# Tuning a minibinder against a plasmid stabilization protein

The surface this binder covers is formed mainly by two helices and the N-terminal strand beside them. Leucine, isoleucine, methionine and alanine side chains give it a hydrophobic middle, with acidic and basic residues around the rim. It belongs to a plasmid stabilization protein from Alphaproteobacteria, and the sequence here may be just one domain.

Target: MKTVEIKQRAMDDLREISDYIARDDPSQAESYIAELLKRIAWVGDNPLLYRVRLRWKYDLRIAHHGRYQIVYRADDVSVVILRVAHSSRDLNALLEEIE

Starting binder: MEEEEKEKEELKKLEKIIEELEKKNKLSKGARILLSIAKQFVKDFPEKGSSDGLLQILQAVIAFIAED

Co-folded model of the target and the binder:
Amino acid sequence: MKTVEIKQRAMDDLREISDYIARDDPSQAESYIAELLKRIAWVGDNPLLYRVRLRWKYDLRIAHHGRYQIVYRADDVSVVILRVAHSSRDLNALLEEIE
Amino acid sequence: MEEEEKEKEELKKLEKIIEELEKKNKLSKGARILLSIAKQFVKDFPEKGSSDGLLQILQAVIAFIAED
């Protein structure tokens, strides 16, 4: 069993996505974010099913839910959620903020 | 098992924290949505056969809102 950690930046991402969708449709925001959280939980349980997509300081993997990407890493002991962002966002720019 | 008893204890703690956070006046819409979702997951957790990953995520979300 691996430890699942959500970095502060990824939590901020989730809150911001929630705020954004809720401006137009609070019910849709609740439903969509619930599905995102379920996907993140599934990634925590199945971290190696998504192949490595980018080699930065470490191997990064990307899981998808609709137009959103869950950027994470995993090793033998942990799964770390680094960012959650709309797929239109520049991945390199997102990674610079993690540093 | 003893793991199930520890899980129930943790869920009870999360429910109490959620109740206290619901009384806050200054939560953003996004934070209230996250809190509402966490509340529903904690309520459904025992029956839906959740994973350790979900429990850890719930703990992280609730802690995040509490620090906000």
């Amino acid at each position: 069993m691996k430890t699942v950690e959500i970095k502060q930046r990824a939590m901020d991402d989730l809150r911001e996505i929630s705020d954004y969708i809720a401006r137009d449709d609070p019910s849709q925001a609740e439903s969509y974010i619930a599905e995102l959280l379920k996907r993140i939980a599934w990634v925590g349980d199945n971290p190696l099913l998504y192949r490595v997509r980018l080699r930065w300081k470490y191997d990064l993997r990307i899981a998808h839910h609709g137009r959103y990407q869950i950027v994470y890493r995993a090793d033998d002991v942990s799964v770390v959620i680094l960012r959650v962002a709309h797929s239109s966002r520049d991945l390199n720019a997102l990674l610079e903020e993690i540093e | 098992m003893e793991e199930e008893e520890k899980e129930k204890e943790e869920l009870k703690k999360l429910e109490k924290i959620i109740e206290e956070l619901e009384k806050k006046n200054k939560l953003s819409k996004g934070a209230r949505i996250l809190l509402s979702i966490a509340k529903q997951f904690v309520k459904d957790f025992p029956e839906k056969g959740s994973s350790d990953g979900l429990l850890q995520i719930l703990q992280a979300v609730i802690a995040f809102i509490a620090e906000d």

The 68-residue binder faces the target with its second and third helices. All structures and binding effects here come from computation, and none is measured. Each mutant is built on, and compared with, the best design so far, the incumbent.

## Gly53Ser

Binder Gly53, early in helix 3, hydrogen-bonds through its backbone to target Asp45. With serine here, predicted affinity increases, and the mutant becomes the incumbent. Ser53 bonds to both the side chain and backbone of Asp45 and rests against target Ala41 and Gly44. A small hydroxyl side chain seems well matched to this spot beside a carboxylate.

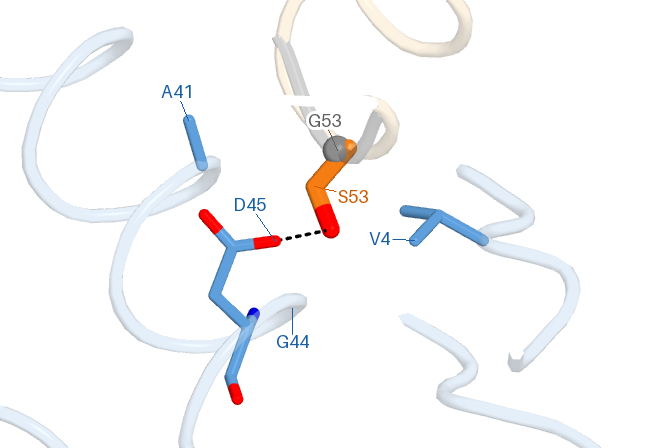
Gly53Ser near target Ala41, Gly44 and Asp45, with the old side chain gray, the new one orange and target residues blue. In every panel, a dashed line is a polar contact in that particular model; only those that persist from model to model count as bonds in the text.

## Gly30Arg

In helix 2, the backbone of binder Gly30 bonds to target Asp19. Arginine is expected to reduce affinity sharply, so glycine stays. No reliable binding mode emerges. Although Asp19 offers an opposite charge, the helices probably sit too close here for a long side chain.

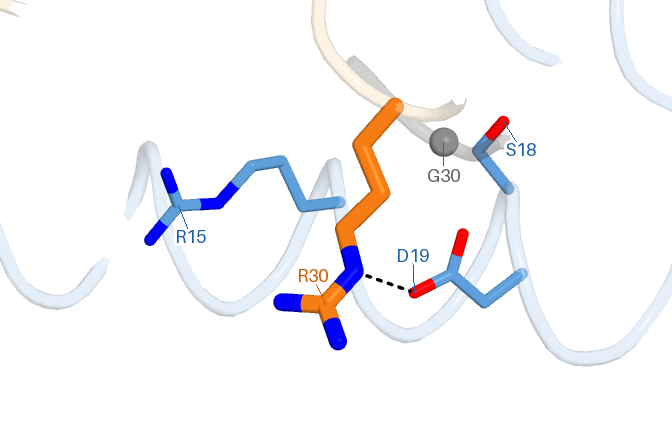
Gly30Arg with target Arg15, Ser18 and Asp19.

## Ser36Ala + Ile37Leu + Ser53Asn

Binder Ser36 hydrogen-bonds to target Glu30, binder Ile37 lies against target Glu30, Ile33 and Ala34, and binder Ser53 holds target Asp45. The mutant comes out behind in the prediction and is dropped.

Leucine keeps the same neighbors and asparagine still bonds to Asp45, but alanine cannot bond to Glu30. Elsewhere, binder Ser51, Leu54 and Gln56 lose contacts with target Asp45, Ala41 and Lys2, respectively. Any of these losses could contribute.

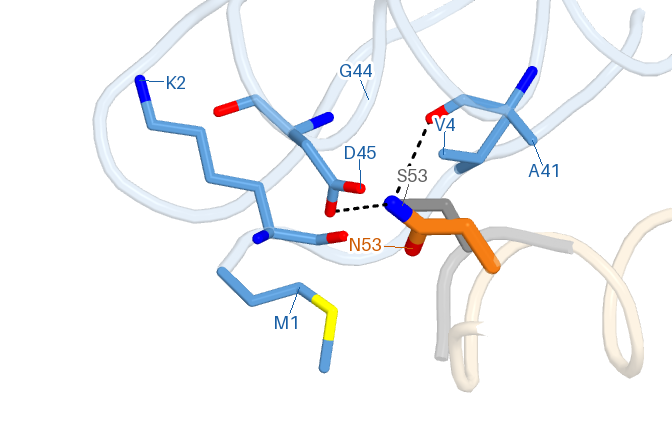
Ser53Asn with target Val4, Ala41, Gly44 and Asp45.

## Phe41Tyr + Phe64Glu

Binder Phe41 covers target Ala34, Leu37 and Lys38, while binder Phe64 spans target Gln8, Met11, Asp12 and Arg15. The pair of mutations is predicted to diminish binding, and the incumbent stands.

Tyr41 finds no lasting partner. Glu64 forms a salt bridge with Arg15 and a hydrogen bond with Gln8, but also brings negative charge close to Asp12. That repulsion, with the loss of the ring, may outweigh the gains.

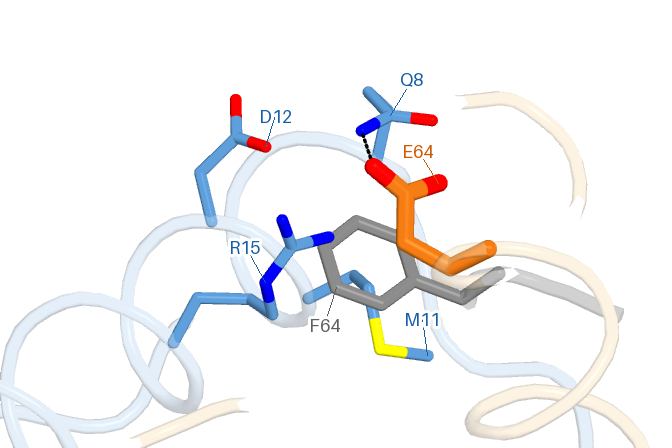
Phe64Glu among target Gln8, Met11, Asp12 and Arg15.

## Leu34Ala + Ile37Thr + Leu54Val

Binder Leu34 leans on target Arg15, binder Ile37 on the helix around target Ala34, and binder Leu54 on target Ala41. Predicted affinity decreases steeply, and the mutant is discarded. The model cannot place it with confidence. Trimming three hydrophobic side chains and making one polar plausibly removes too much packing.

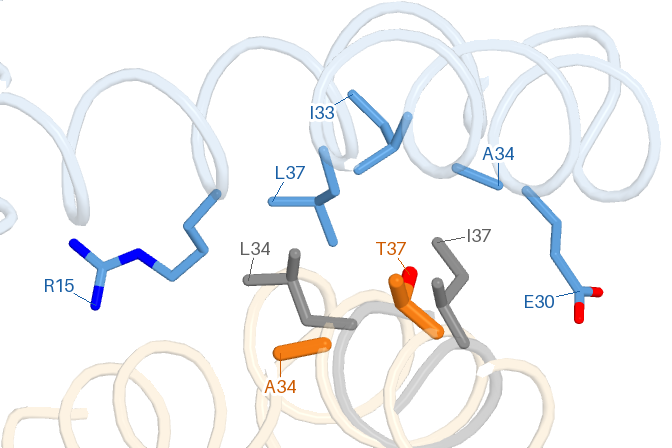
Ile37Thr and Leu34Ala, laid onto the earlier design's pose, with target Arg15, Glu30, Ile33 and Ala34.

## Ile33Leu + Ser51Ala + Leu54Lys

Binder Ile33 sits on target Ala29 and Glu30, loop residue Ser51 bonds to target Asp45, and binder Leu54 meets target Ala41. This mutant falls far behind in the prediction, with no dependable complex, and is set aside. A charged lysine at a hydrophobic contact is a reasonable suspect, though the other mutations cannot be cleared.

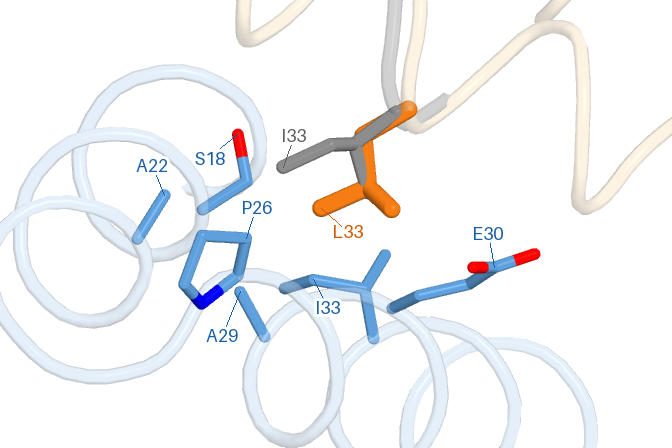
Ile33Leu with target Ala22, Ala29 and Glu30.

## Lys29Glu + Ala60Leu

Binder Lys29 only grazes target Asp19, and binder Ala60 hardly reaches target Ile6 and Met11. Predicted affinity is essentially unchanged, so neither mutation is kept. Glu29 now touches target Ala22, and Leu60 lies on target Glu5 and Ile6. The added contacts may be worth little, or may be offset by an acid near Asp19.

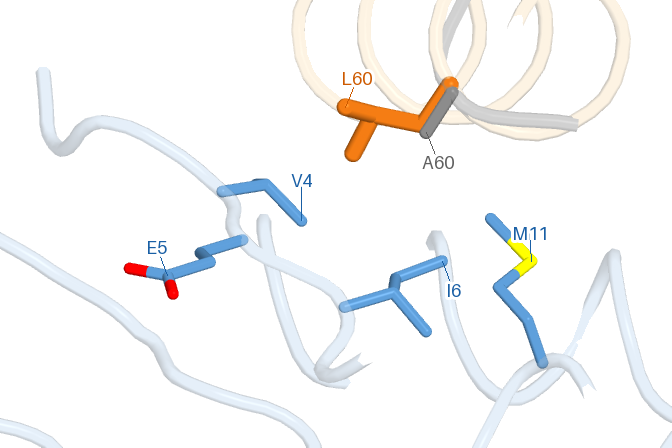
Ala60Leu beside target Val4, Glu5, Ile6 and Met11.

## Ile57Val + Ala60Asn

Binder Ile57 nestles among target Ile6, Ile40 and Ala41, a turn away from the lightly engaged Ala60. Together these mutations are expected to enhance affinity, and both are carried forward.

Val57 keeps those partners and adds target Leu37, which binder Val61 now reaches too. Asn60 hydrogen-bonds to the backbone of target Val4 and Ile6. An amide suits the exposed edge of a strand, and the smaller valine may let the helix settle closer, but their contributions cannot be separated.

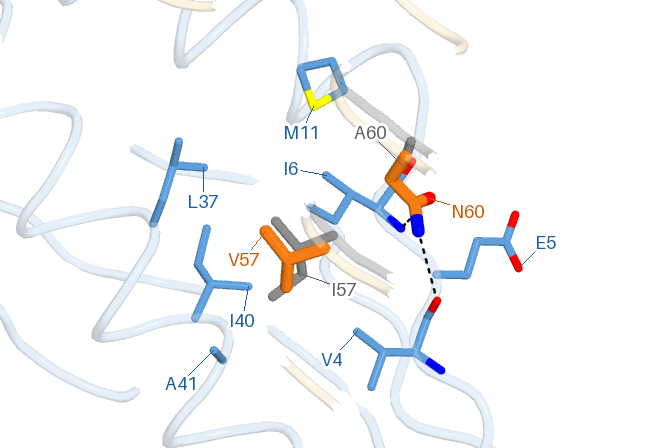
Ile57Val and Ala60Asn with target Val4, Ile6, Leu37, Ile40 and Ala41.

## Glu19Ala + Phe64Trp

Binder Glu19, in helix 1, has no regular target partner, while binder Phe64 covers the patch around target Met11. The mutant comes out level in the prediction and is not adopted. Trp64 retains target Met11 and Arg15 and bonds to Asp12, but binder Ile33 and Leu34 lose contact with target Ala29 and Arg15, respectively. Gains and losses may cancel.

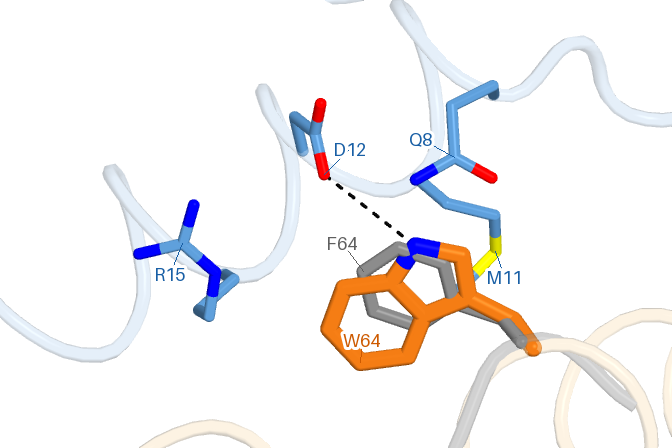
Phe64Trp among target Gln8, Met11, Asp12 and Arg15.

## Glu2Thr + Lys29Thr + Ser51Thr

Binder Glu2 does not engage the target, Lys29 brushes target Asp19 and Ala22, and Ser51 bonds to target Asp45. The combination is predicted to boost binding and becomes the incumbent. The contacts do not explain why: Thr29 remains marginal, and neither Thr2 nor Thr51 holds a consistent contact.

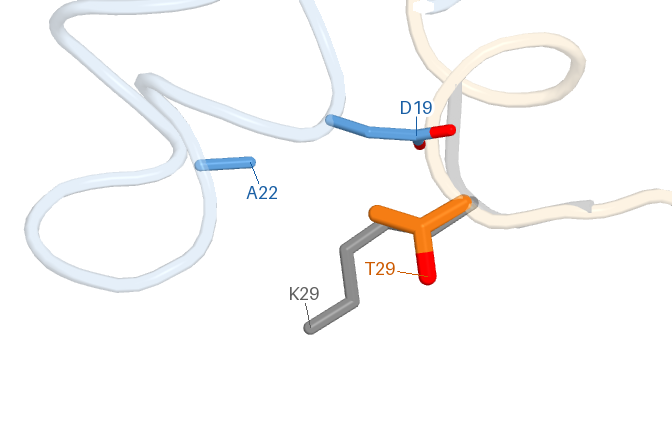
Lys29Thr near target Asp19 and Ala22.

## Glu3Lys + Ala31Pro + Ile33Val

Binder Glu3 makes no lasting contact, Ala31 skims target Arg15, and binder Ile33 rests on target Ala29 and Glu30. Predicted affinity decreases, leaving the incumbent in place. Pro31 presses on Arg15, but the shorter Val33 loses Ala29. That lost packing, or proline's constraint on helix 2, could be responsible.

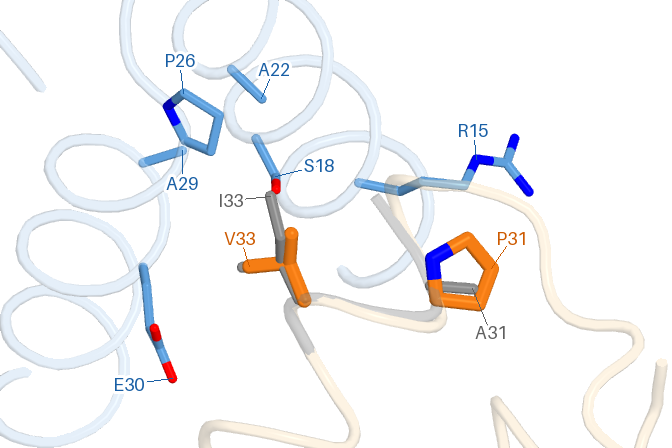
Ile33Val and Ala31Pro with target Arg15, Ala29 and Glu30.

## Ile33His + Ser36His + Val61Lys

Binder Ile33 and Ser36 both meet target Glu30, and binder Val61 tucks against target Met11 and Leu37. The mutant is expected to reduce affinity greatly and is rejected. Its placement on the target is uncertain. Burying lysine in a hydrophobic patch is usually costly, and the histidines may crowd helix 2 as well.

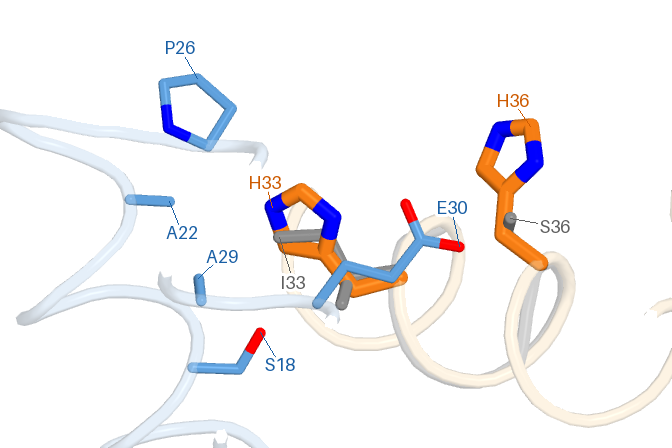
Ile33His and Ser36His, laid onto the earlier design's pose, with target Ala22, Ala29 and Glu30.

## Gln56Leu

Binder Gln56 bonds to the backbone of target Lys2 and Val4 and lies along Thr3 and Val4. Leucine leaves predicted affinity about the same, so glutamine remains. Leu56 covers Lys2, Thr3 and Val4, while binder Ser53 picks up a hydrogen bond to Lys2. These contacts apparently make up for the amide's bonds and for packing lost at target Met1 and Ile6.

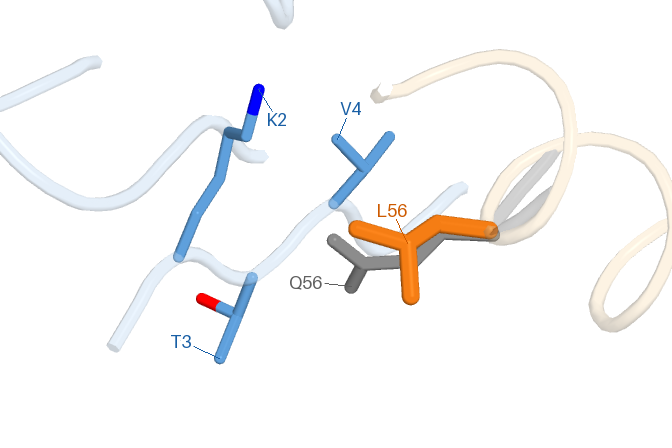
Gln56Leu along target Lys2, Thr3 and Val4.

## Thr29Arg + Ile37Val + Phe41Gly

Binder Thr29 is at the fringe of target Asp19 and Ala22. Binder Ile37 and Phe41 together cover the target helix from Glu30 to Lys38. The mutant comes out ahead in the prediction and takes over as incumbent.

Arg29 forms a salt bridge with Asp19 and lies against target Ala22 and Arg23, despite the latter's like charge. Val37 keeps isoleucine's partners, and Gly41 has none. Binder Gly30 switches its backbone bond to target Ser18, while binder Ile33 gains Ser18 and Ala22. The salt bridge may help, as may a resettling of the slimmer helix, but no mutation is tested alone.

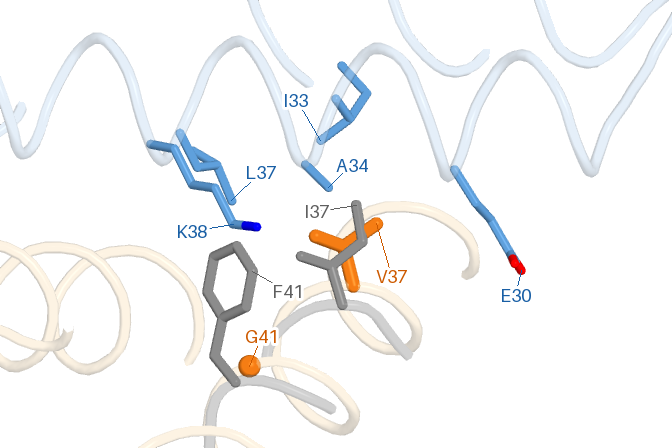
Ile37Val and Phe41Gly with target Glu30, Ile33, Ala34, Leu37 and Lys38.

## Arg29Ile + Gln56Leu + Phe64Tyr

Binder Arg29 pairs with target Asp19, Gln56 bonds to the target's strand, and Phe64 covers the Met11 patch. These mutations are predicted to diminish binding and are not retained.

Tyr64 adds hydrogen bonds to target Asp12 and Arg15, but Ile29 touches only Ala22, and binder Ser36 lets go of target Glu30. Since Gln56Leu alone was neutral earlier, the missing salt bridge is a likelier cause.

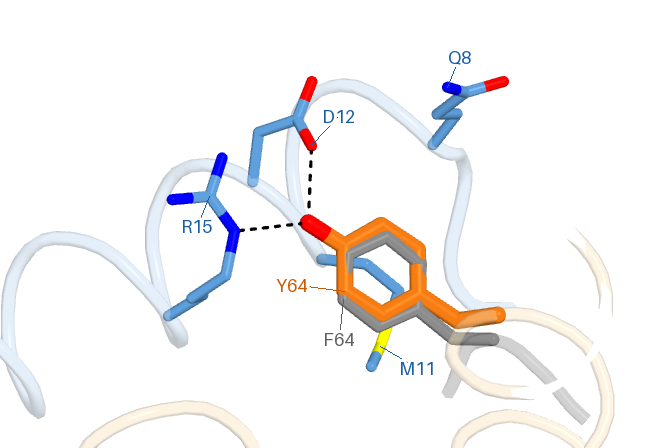
Phe64Tyr among target Gln8, Met11, Asp12 and Arg15.

## Ala31Met

Binder Ala31 makes only glancing contact with target Arg15. With methionine, predicted affinity decreases dramatically, and alanine is kept. Met31 does pack against Arg15, but binder Arg29 loses its salt bridge to target Asp19, and binder Gly30 bonds to Asp19 again. The added bulk seems to nudge helix 2 out of its favored seat.

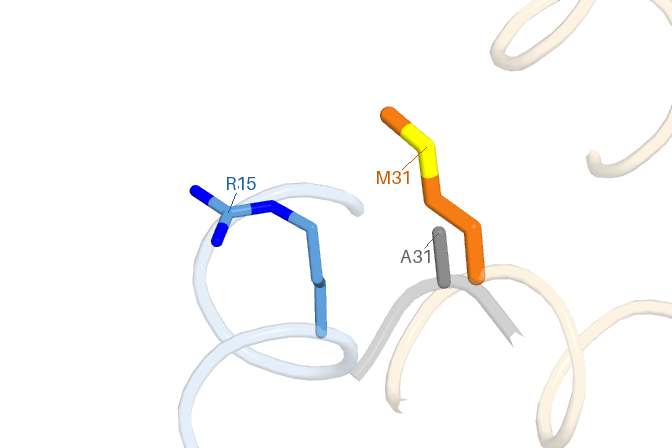
Ala31Met beside target Arg15.

## Gln56Val + Phe64Met

Binder Gln56 grips the target backbone at Lys2 and Val4, and Phe64 stretches from target Gln8 to Arg15. The mutant comes out behind in the prediction and goes no further. Val56 touches only Val4, Met64 reaches only Gln8 and Met11, and binder Asn60 loses its bond to Val4. Both replacements appear too small to cover their sites.

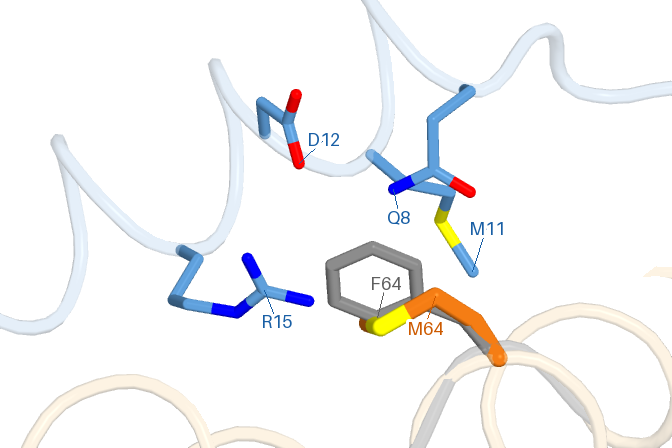
Phe64Met among target Gln8, Met11, Asp12 and Arg15.

## Arg29Lys + Ser36Thr + Val61Pro

Binder Arg29 pairs with target Asp19, Ser36 bonds to target Glu30, and Val61 sits on target Met11 and Leu37. This set is expected to reduce affinity severely, and the incumbent holds.

The binder shifts on the target. Lys29 lies on target Ala22 and Pro26 without a salt bridge, and Thr36 and Pro61 have no stable contacts. Proline in the middle of helix 3 probably distorts it, though the other losses may matter too.

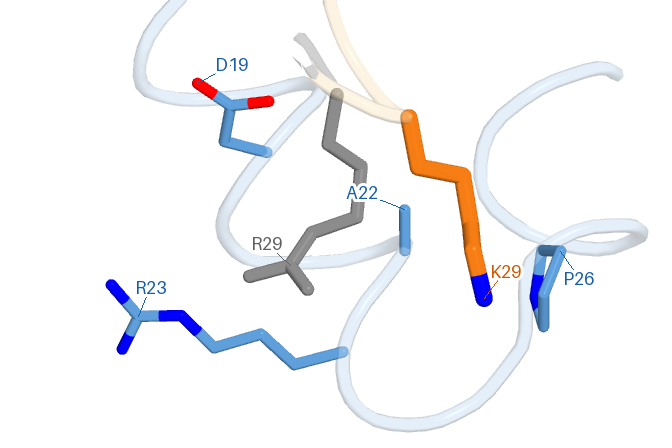
Arg29Lys with target Asp19, Ala22, Arg23 and Pro26.

## The overall best design

The best design is the incumbent established by Thr29Arg + Ile37Val + Phe41Gly. Relative to the start, it carries Glu2Thr + Lys29Arg + Ile37Val + Phe41Gly + Ser51Thr + Gly53Ser + Ile57Val + Ala60Asn. It comes out far ahead in the prediction, with a confidently modelled interface. In this complex, binder Thr51 does bond to target Asp45, and binder Asp68 forms a salt bridge with target Arg15.

Final binder: MTEEEKEKEELKKLEKIIEELEKKNKLSRGARILLSVAKQGVKDFPEKGSTDSLLQVLQNVIAFIAED

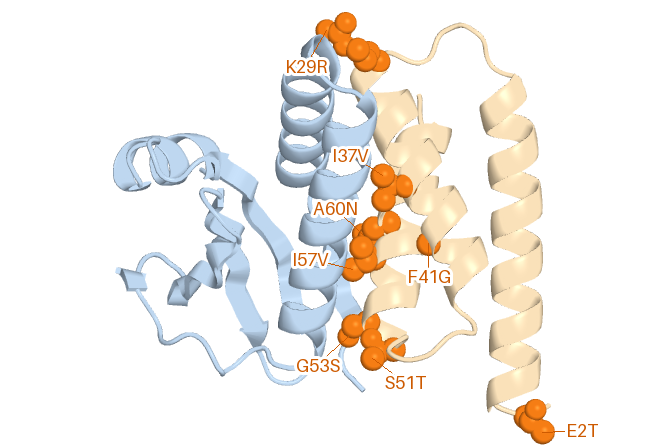
The whole final complex, with the target pale blue, the binder pale orange and side chains that differ from the start as orange spheres.

## What this target wants

The predictions favor compact hydrophobic side chains in the center: binder Val57 and Val61 against target Ile6, Met11, Leu37 and Ile40, supported by binder Ile33, Leu34, Val37 and Leu54. Binder position 64 does best with an aromatic ring over target Met11 and Arg15, while the ring at 41 appears dispensable.

At the rim, they favor well-placed polar groups on the binder: Arg29 for target Asp19, Ser36 for target Glu30, Ser53 for target Asp45, and Asn60 for the backbone of the target's strand. Binder position 56 accepts either glutamine or leucine along that strand.

The clearest thing to avoid is bulk at binder positions 30 and 31, where single mutations sharply lower predicted affinity. Combined mutants also argue, less directly, against lysine at 54 or 61, proline in the contact helices, an acid at 64, and trimming the leucines at 34 and 54 while making position 37 polar.